Substitutions in a nanobody against the Variovorax chaperone LcrH/SycD

The target was the type III secretion low calcium response chaperone LcrH/SycD from Variovorax.

Target sequence: MTSLHSGAERAPNVPAAPDAPGNLDTLLRDLQERVRTVTQRLSEPQLNSIYSAAYNLLQQGAPDRAARMFDMLIGLRPDRARYWHAAGICRRRQEEFAIAVEAFGRAFELDPAFLDCGLMQAESMLLMQRRAEAAQVLDRVEAMAREQGNGPAMARAEGLRELIKGPKA

Starting nanobody: QVKLQESGGGLVQPGGSLRLSCASSVPLNIDFSLGWYRQAPGKQRELVAGISGFGFTYYADSVKGRFTISRDDAKNTVFLQMNSLTTEDTAVYYCNAVNDIFGRYPQYWGQGTQVTVSS

In silico complex, binder last:
Amino acid sequence: MTSLHSGAERAPNVPAAPDAPGNLDTLLRDLQERVRTVTQRLSEPQLNSIYSAAYNLLQQGAPDRAARMFDMLIGLRPDRARYWHAAGICRRRQEEFAIAVEAFGRAFELDPAFLDCGLMQAESMLLMQRRAEAAQVLDRVEAMAREQGNGPAMARAEGLRELIKGPKA
Amino acid sequence: QVKLQESGGGLVQPGGSLRLSCASSVPLNIDFSLGWYRQAPGKQRELVAGISGFGFTYYADSVKGRFTISRDDAKNTVFLQMNSLTTEDTAVYYCNAVNDIFGRYPQYWGQGTQVTVSS
């Protein structure tokens, strides 16, 4: 939306392009700040309304449309774990497991106490046969589940770890 | 709101088997993680078994190899097959569902069904 592909029409007197990496870094920072200023006009109730509408689409069986709305929310507030979690759910529903792994991973990085994200990340990795990566995520889930005294999360993590080691009777 | 109704409990002798069923008032799909918990008199509710939307199962150590959780989303039902029962399995068994879309939001619970293992 704010990032046009070819996008902006060029003025005839375009200012001189940055000719050094430092000038480019400054330009990128200025553009990022301008985008942040525009997006900060949306209130939390407005963001919550968009979030709720996206959930309704997901519940109505339109995960692709819901994913686009959650991607917009991520663009507006990339530091909200719940937006990445919801995007992961949409991608998991569509069996796009590589993308789901990345979305759940970003949610789990933003909120390490959000163990459902870590568990869903590991599950998605196992569906893709990425066993070593799943084991690393499960180490983090088990450590936090132990700190929380979260027996159910611990049992889920241990169950997934048993699948990494192979089937047992 | 999701409503869960357990059935299949009862009295059984040690070494026997029971199959618990839990019917959901709403369609189950890959967004629901389902489980069984139990609570014996004077004890806290504990996990027995769980199954994710993609069919990954997990069990408490005390029931591994004896109990099997499964789900039939077309019938909106989750099952717990309990074999080789012992008196330590006596408890009220509760069906549990979590809608993974909401993540940290409240879990849904059934009313419970009594399982009594005694000779």

Residues are numbered sequentially along each chain, not by an antibody scheme. All structures and binding effects described here were computed, and none was measured.

The starting nanobody sat against a mostly helical surface. CDR1 met target R92 and R93, CDR2 lay across a largely nonpolar patch around target L127 and L160, and CDR3 spanned target Y55, H85, R92 and F114. In the framework, Y37 rested on target P152 and K64 paired with target E162.

Mutant 1. D31→I replaced a CDR1 aspartate that formed a salt bridge with target R93. Predicted binding was much weaker than for the starting design. No reliable pose emerged, probably because a hydrocarbon side chain could not balance the arginine's charge.

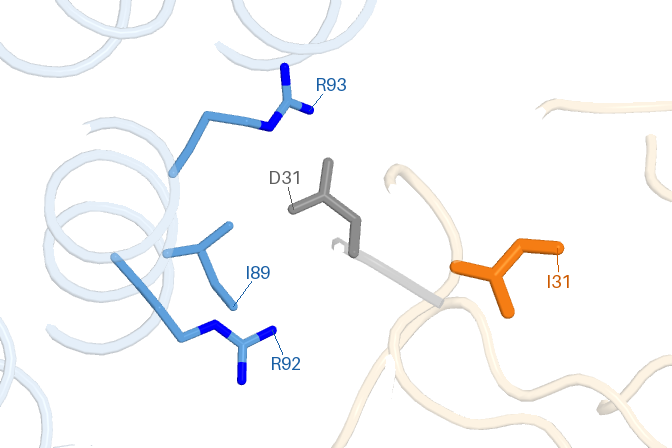
D31→I overlaid on the earlier pose near target I89, R92 and R93, with the old side chain gray, the new one orange and target residues blue. Throughout, dashed lines are the polar contacts of just the one model drawn; only those that persist from model to model count as bonds in the text.

Mutant 2. R104→T changed a CDR3 arginine that paired with target D111 and lay against target F114. Predicted binding was about the same, and the start remained the running best. T104 gave up both contacts but made a backbone hydrogen bond with target D116, suggesting that the salt bridge was dispensable.

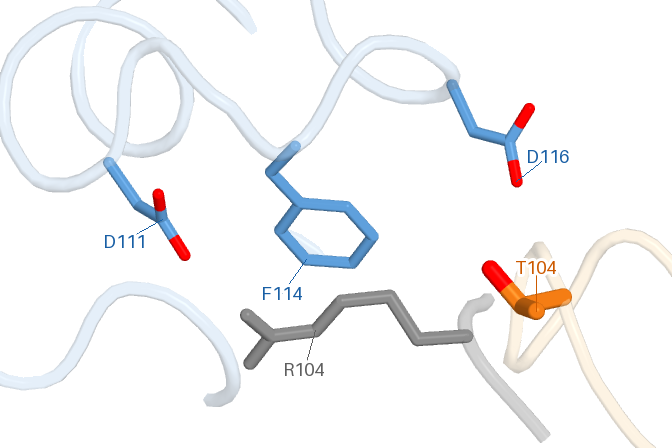
R104→T with target D111, F114 and D116.

Mutant 3. D31→Q put a neutral amide in place of the carboxylate facing target R93. The mutant underperformed badly in silico. It could not be placed with confidence, and with isoleucine also failing here, the site seemed to need negative charge rather than polarity alone.

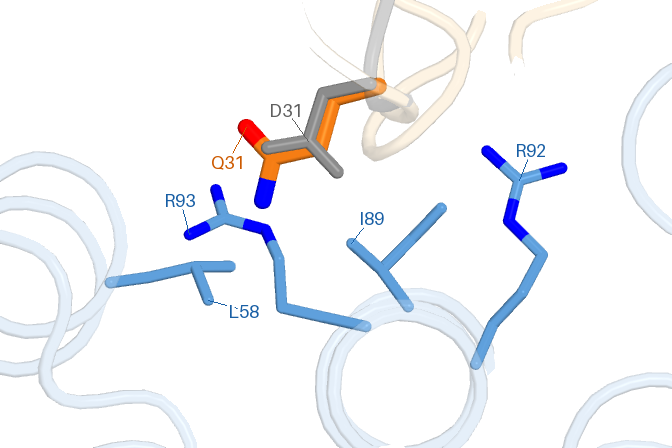
D31→Q overlaid on the earlier pose, with target L58, I89, R92 and R93.

Mutant 4. D100→H altered a CDR3 residue that made a salt bridge with target R92, a backbone hydrogen bond with target H85 and a packing contact with target M120. This was expected to be a far weaker binder. Its pose was uncertain, plausibly because the bulkier ring offered R92 no countercharge.

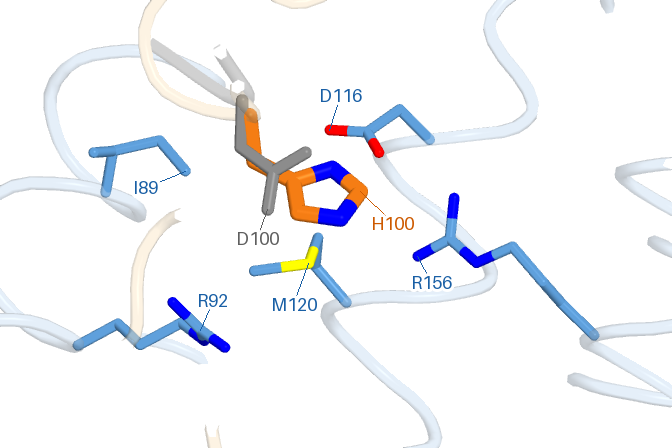
D100→H with target I89, R92, D116, M120 and R156.

Mutant 5. D100→T gave the same partner of target R92 a small hydroxyl side chain. Predicted binding was again much weaker, with no dependable pose. Threonine is close to aspartate in size, so lost charge explained both results at this position better than crowding did.

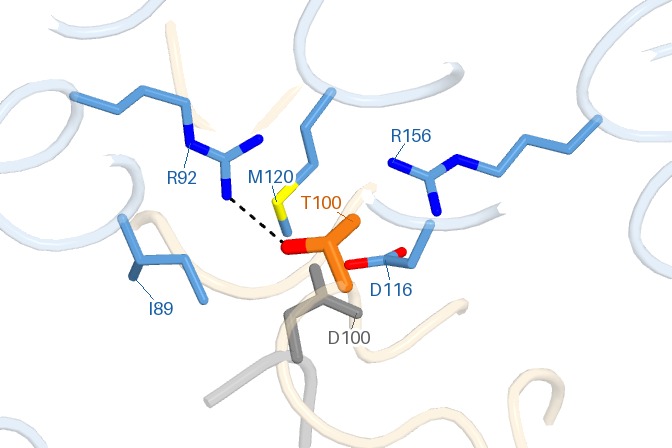
D100→T with target I89, R92, D116, M120 and R156.

Mutant 6. D100→S and R104→K changed the CDR3 residues paired with target R92 and D111, respectively. In silico, the pair fell far short of the running best and gave no credible complex. Losing D100 was the likelier cause, given mutants 2, 4 and 5, but neither substitution was isolated.

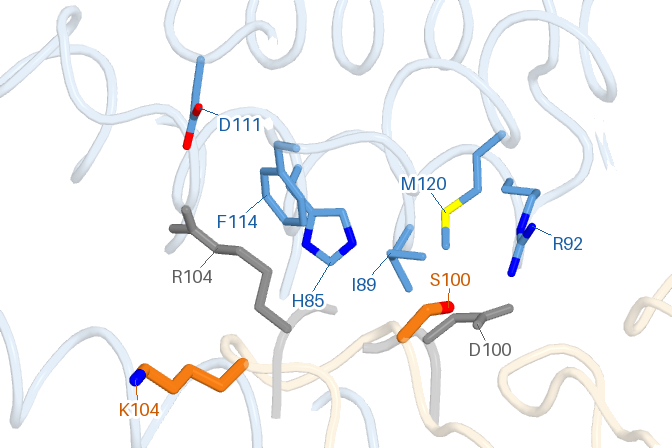
D100→S and R104→K overlaid on the earlier pose, with target H85, I89, R92, D111, F114 and M120.

Mutant 7. F54→Y and F102→Y added hydroxyls to a CDR2 ring lying against target R92, F97 and L127 and a CDR3 ring lying against target Y55. Predicted binding was stronger, and this became the running best. Both rings kept their partners and Y102 gained a hydrogen bond to target Q59, while binder I30 lost contact with target R92 and R93. Adding polar groups without sacrificing aromatic packing may have helped, though the credit could not be divided.

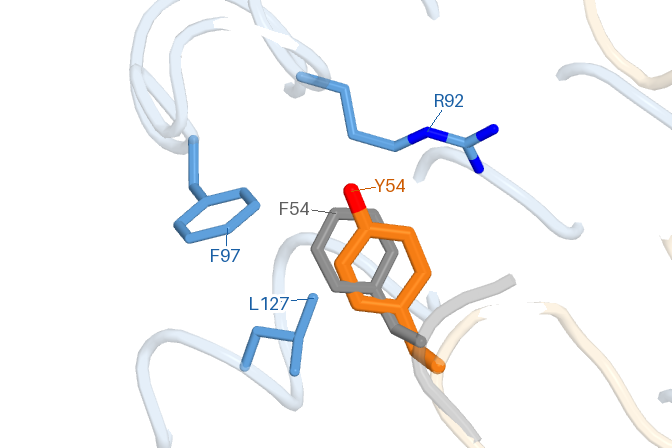
F54→Y with target R92, F97 and L127.

Mutant 8. F56→H exchanged the CDR2 ring nestled among target E123, L127, L160 and L163. The mutant was expected to bind far more weakly than mutant 7. No convincing pose was found, and the smaller, more polar imidazole probably suited the leucine cluster poorly.

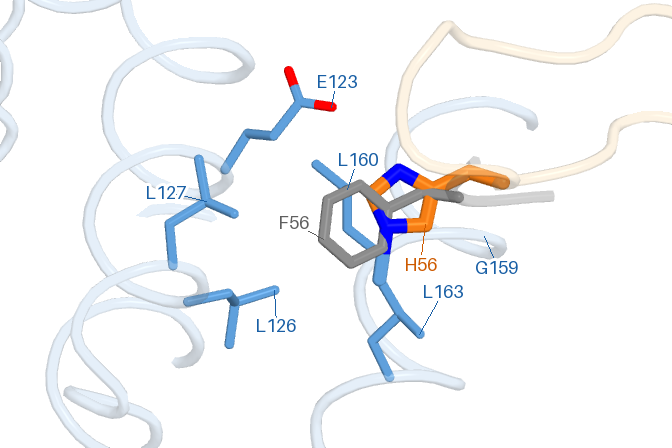
F56→H with target E123, L126, L127, G159, L160 and L163.

Mutant 9. S33→G and I101→L changed a CDR1 serine that grazed target R156 and a CDR3 isoleucine that touched target Y55 and L58, with a backbone hydrogen bond to Y55. The combination underperformed the running best in silico. G33 made no lasting contact, and L101 kept its packing and added target I89 but lost the hydrogen bond. Binder I30 regained target R93, while Y102 lost its bond to target Q59. The missing bonds or glycine's flexibility could have been responsible.

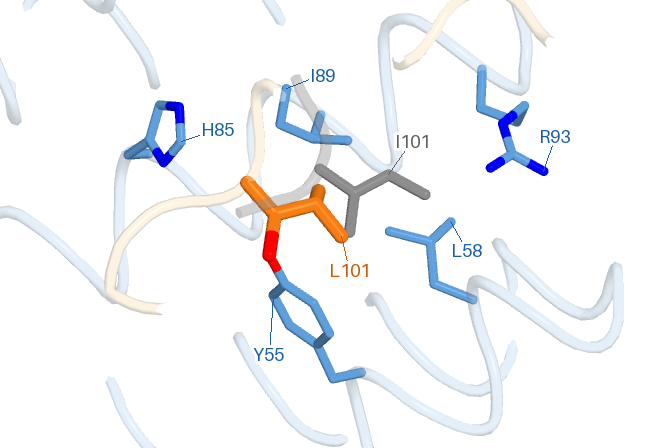
I101→L with target Y55, L58, H85, I89 and R93.

Mutant 10. Y54→D and R104→Y replaced the ring against target R92, F97 and L127 and the arginine against target D111 and F114. Predicted binding was much weaker, and the pose was unresolved. Since position 104 had tolerated threonine, suspicion fell on the carboxylate brought next to nonpolar F97 and L127.

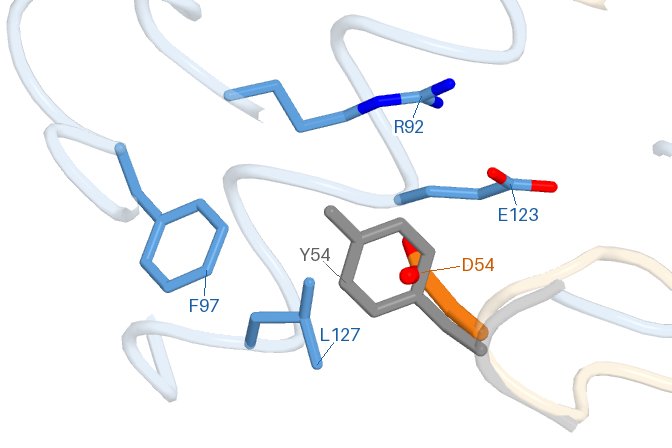
Y54→D overlaid on the earlier pose, with target R92, F97, E123 and L127.

Mutant 11. Y59→E changed a CDR2 tyrosine that only brushed target A155. A far weaker binder was predicted, with no trustworthy pose. So slight a contact did not explain the result; the tyrosine may have supported the nanobody's own structure.

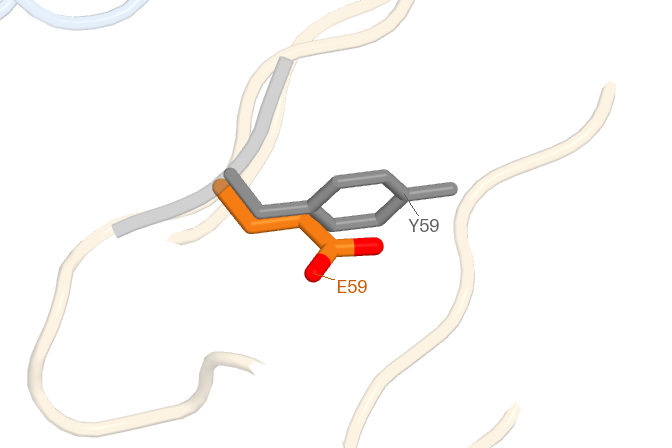
Y59→E, with no target residue close enough to be drawn.

Mutant 12. F56→Y and Y58→K altered the CDR2 rings resting on the target's leucine cluster and on target A155 and R156, respectively. This mutant greatly underperformed in silico and had no well-defined pose. A hydroxyl among the leucines, a positive charge beside R156, or both may have been at fault.

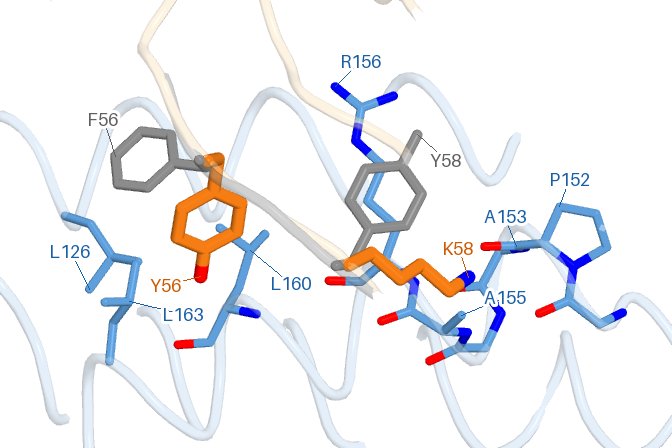
F56→Y and Y58→K overlaid on the earlier pose, with target residues including L126, A155, R156, L160 and L163.

Mutant 13. F56→R put a long, charged side chain where the ring had met target E123, L127, L160 and L163. Predicted binding was far weaker. Although E123 offered a possible ionic partner, no reliable complex formed in the model. Every replacement here had added polarity, suggesting that the pocket favored a nonpolar occupant.

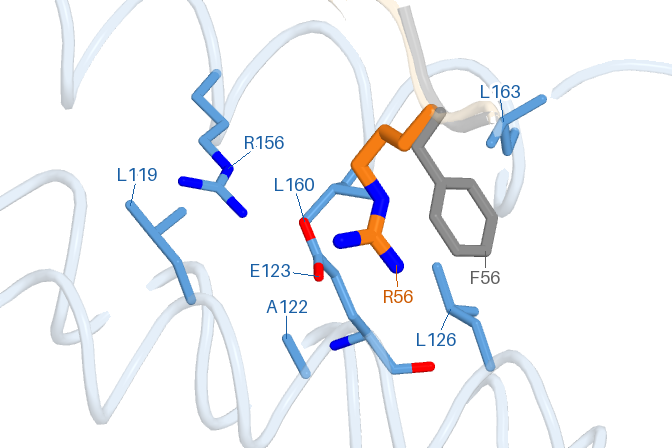
F56→R overlaid on the earlier pose, with target L119, A122, E123, L126, R156, L160 and L163.

Mutant 14. S33→T added a methyl group to the CDR1 residue at the edge of target R156. It outperformed mutant 7 in silico and was carried forward as the running best. T33 still only skimmed R156, so the contacts did not account for the gain. The branched side chain may have steadied the loop.

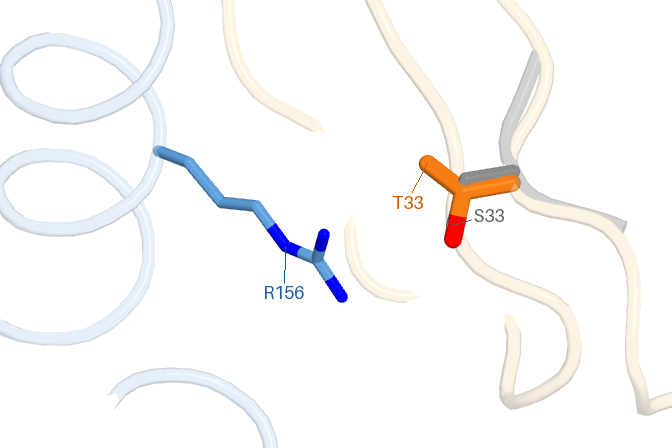
S33→T with target R156.

Mutant 15. Y54→N removed a ring that lay against target R92, F97 and L127 and, in the running best, also hydrogen-bonded to the R92 backbone. The mutant was expected to be a weaker binder. N54 touched only L127. Binder I30 recovered its contacts with target R92 and R93, and binder D100 settled against R92, but these apparently did not make up for the ring.

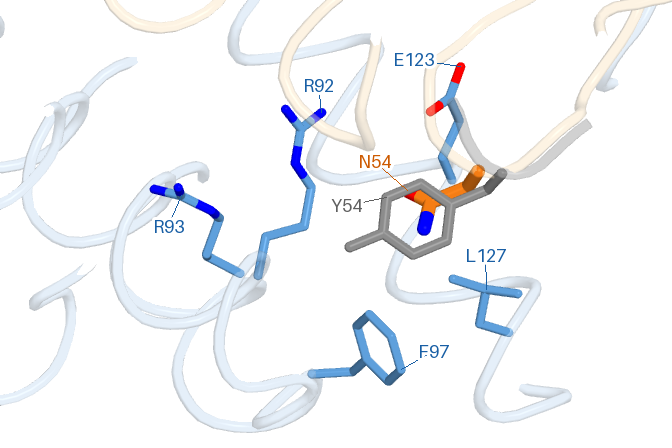
Y54→N with target R92, R93, F97, E123 and L127.

Mutant 16. Y54→D, this time alone, replaced the same ring against target R92, F97 and L127. Predicted binding was much weaker, with no confident placement, so this substitution could have sufficed to explain mutant 10. Aspartate fared worse than the similarly sized asparagine, probably because it added a charge near nonpolar residues and target E123.

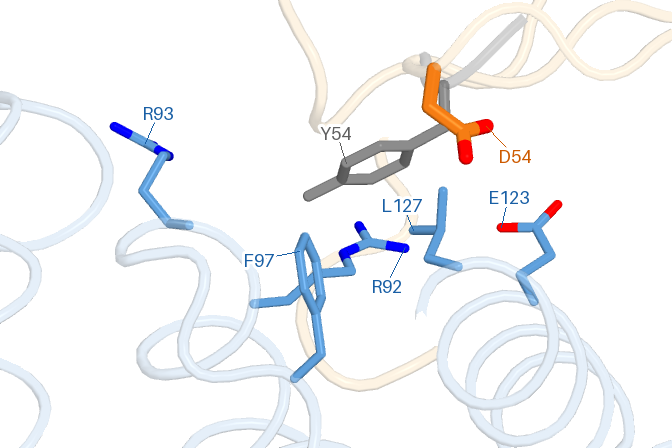
Y54→D overlaid on the earlier pose, with target R92, R93, F97, E123 and L127.

Mutant 17. N99→D changed a CDR3 asparagine that had no persistent target contact. Predicted binding was stronger than for mutant 14, making this the running best. D99 lay against target Y55 and hydrogen-bonded to it. Binder N29 gained a hydrogen bond to target Q59, and binder D31 added packing on target I89 and a salt bridge with R92. Binder I101 lost target L58 and its backbone bond to Y55, and Y102 lost its bond to Q59. The carboxylate, a good hydrogen-bond acceptor, may have reseated the loops, drawing D31 closer to the arginines.

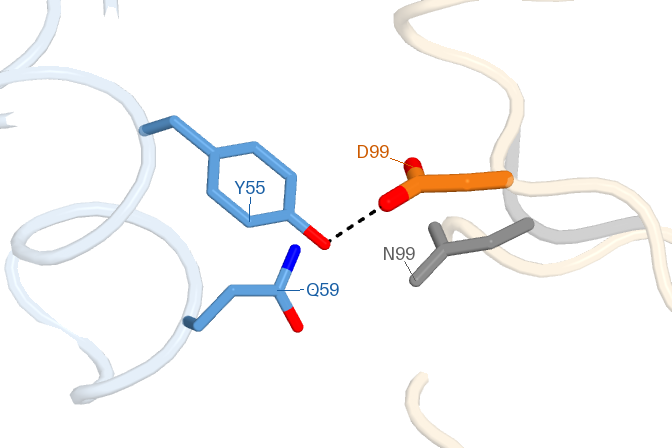
N99→D with target Y55 and Q59.

Mutant 17 was the best design overall. It carried S33→T, F54→Y, N99→D and F102→Y, had a confidently modelled interface, and was expected to be a much stronger binder than the start.

Final sequence: QVKLQESGGGLVQPGGSLRLSCASSVPLNIDFTLGWYRQAPGKQRELVAGISGYGFTYYADSVKGRFTISRDDAKNTVFLQMNSLTTEDTAVYYCNAVDDIYGRYPQYWGQGTQVTVSS

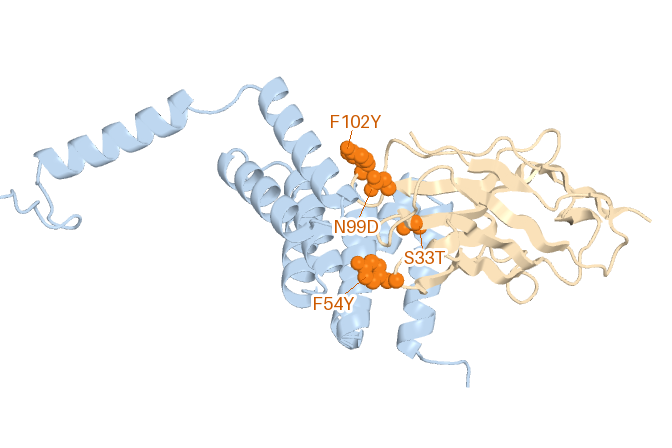
The final complex, with the target pale blue, the binder pale orange and the side chains that differ from the start as orange spheres.

Against this target, the predictions favored aspartates at binder positions 31 and 100, facing target R92 and R93. They favored an aromatic ring at 54 against target R92, F97 and L127, and phenylalanine at 56 among the target's leucines. Around target Y55, the preferred combination was D99 as a hydrogen-bond partner with I101 and Y102 for packing, although positions 101 and 102 were never changed alone. Threonine was preferred to serine at 33, and position 104 did not need its salt bridge. The changes to avoid, by these predictions, were neutral residues at 31 or 100, small polar or acidic residues at 54, polar or charged residues at 56, and glutamate in place of Y59.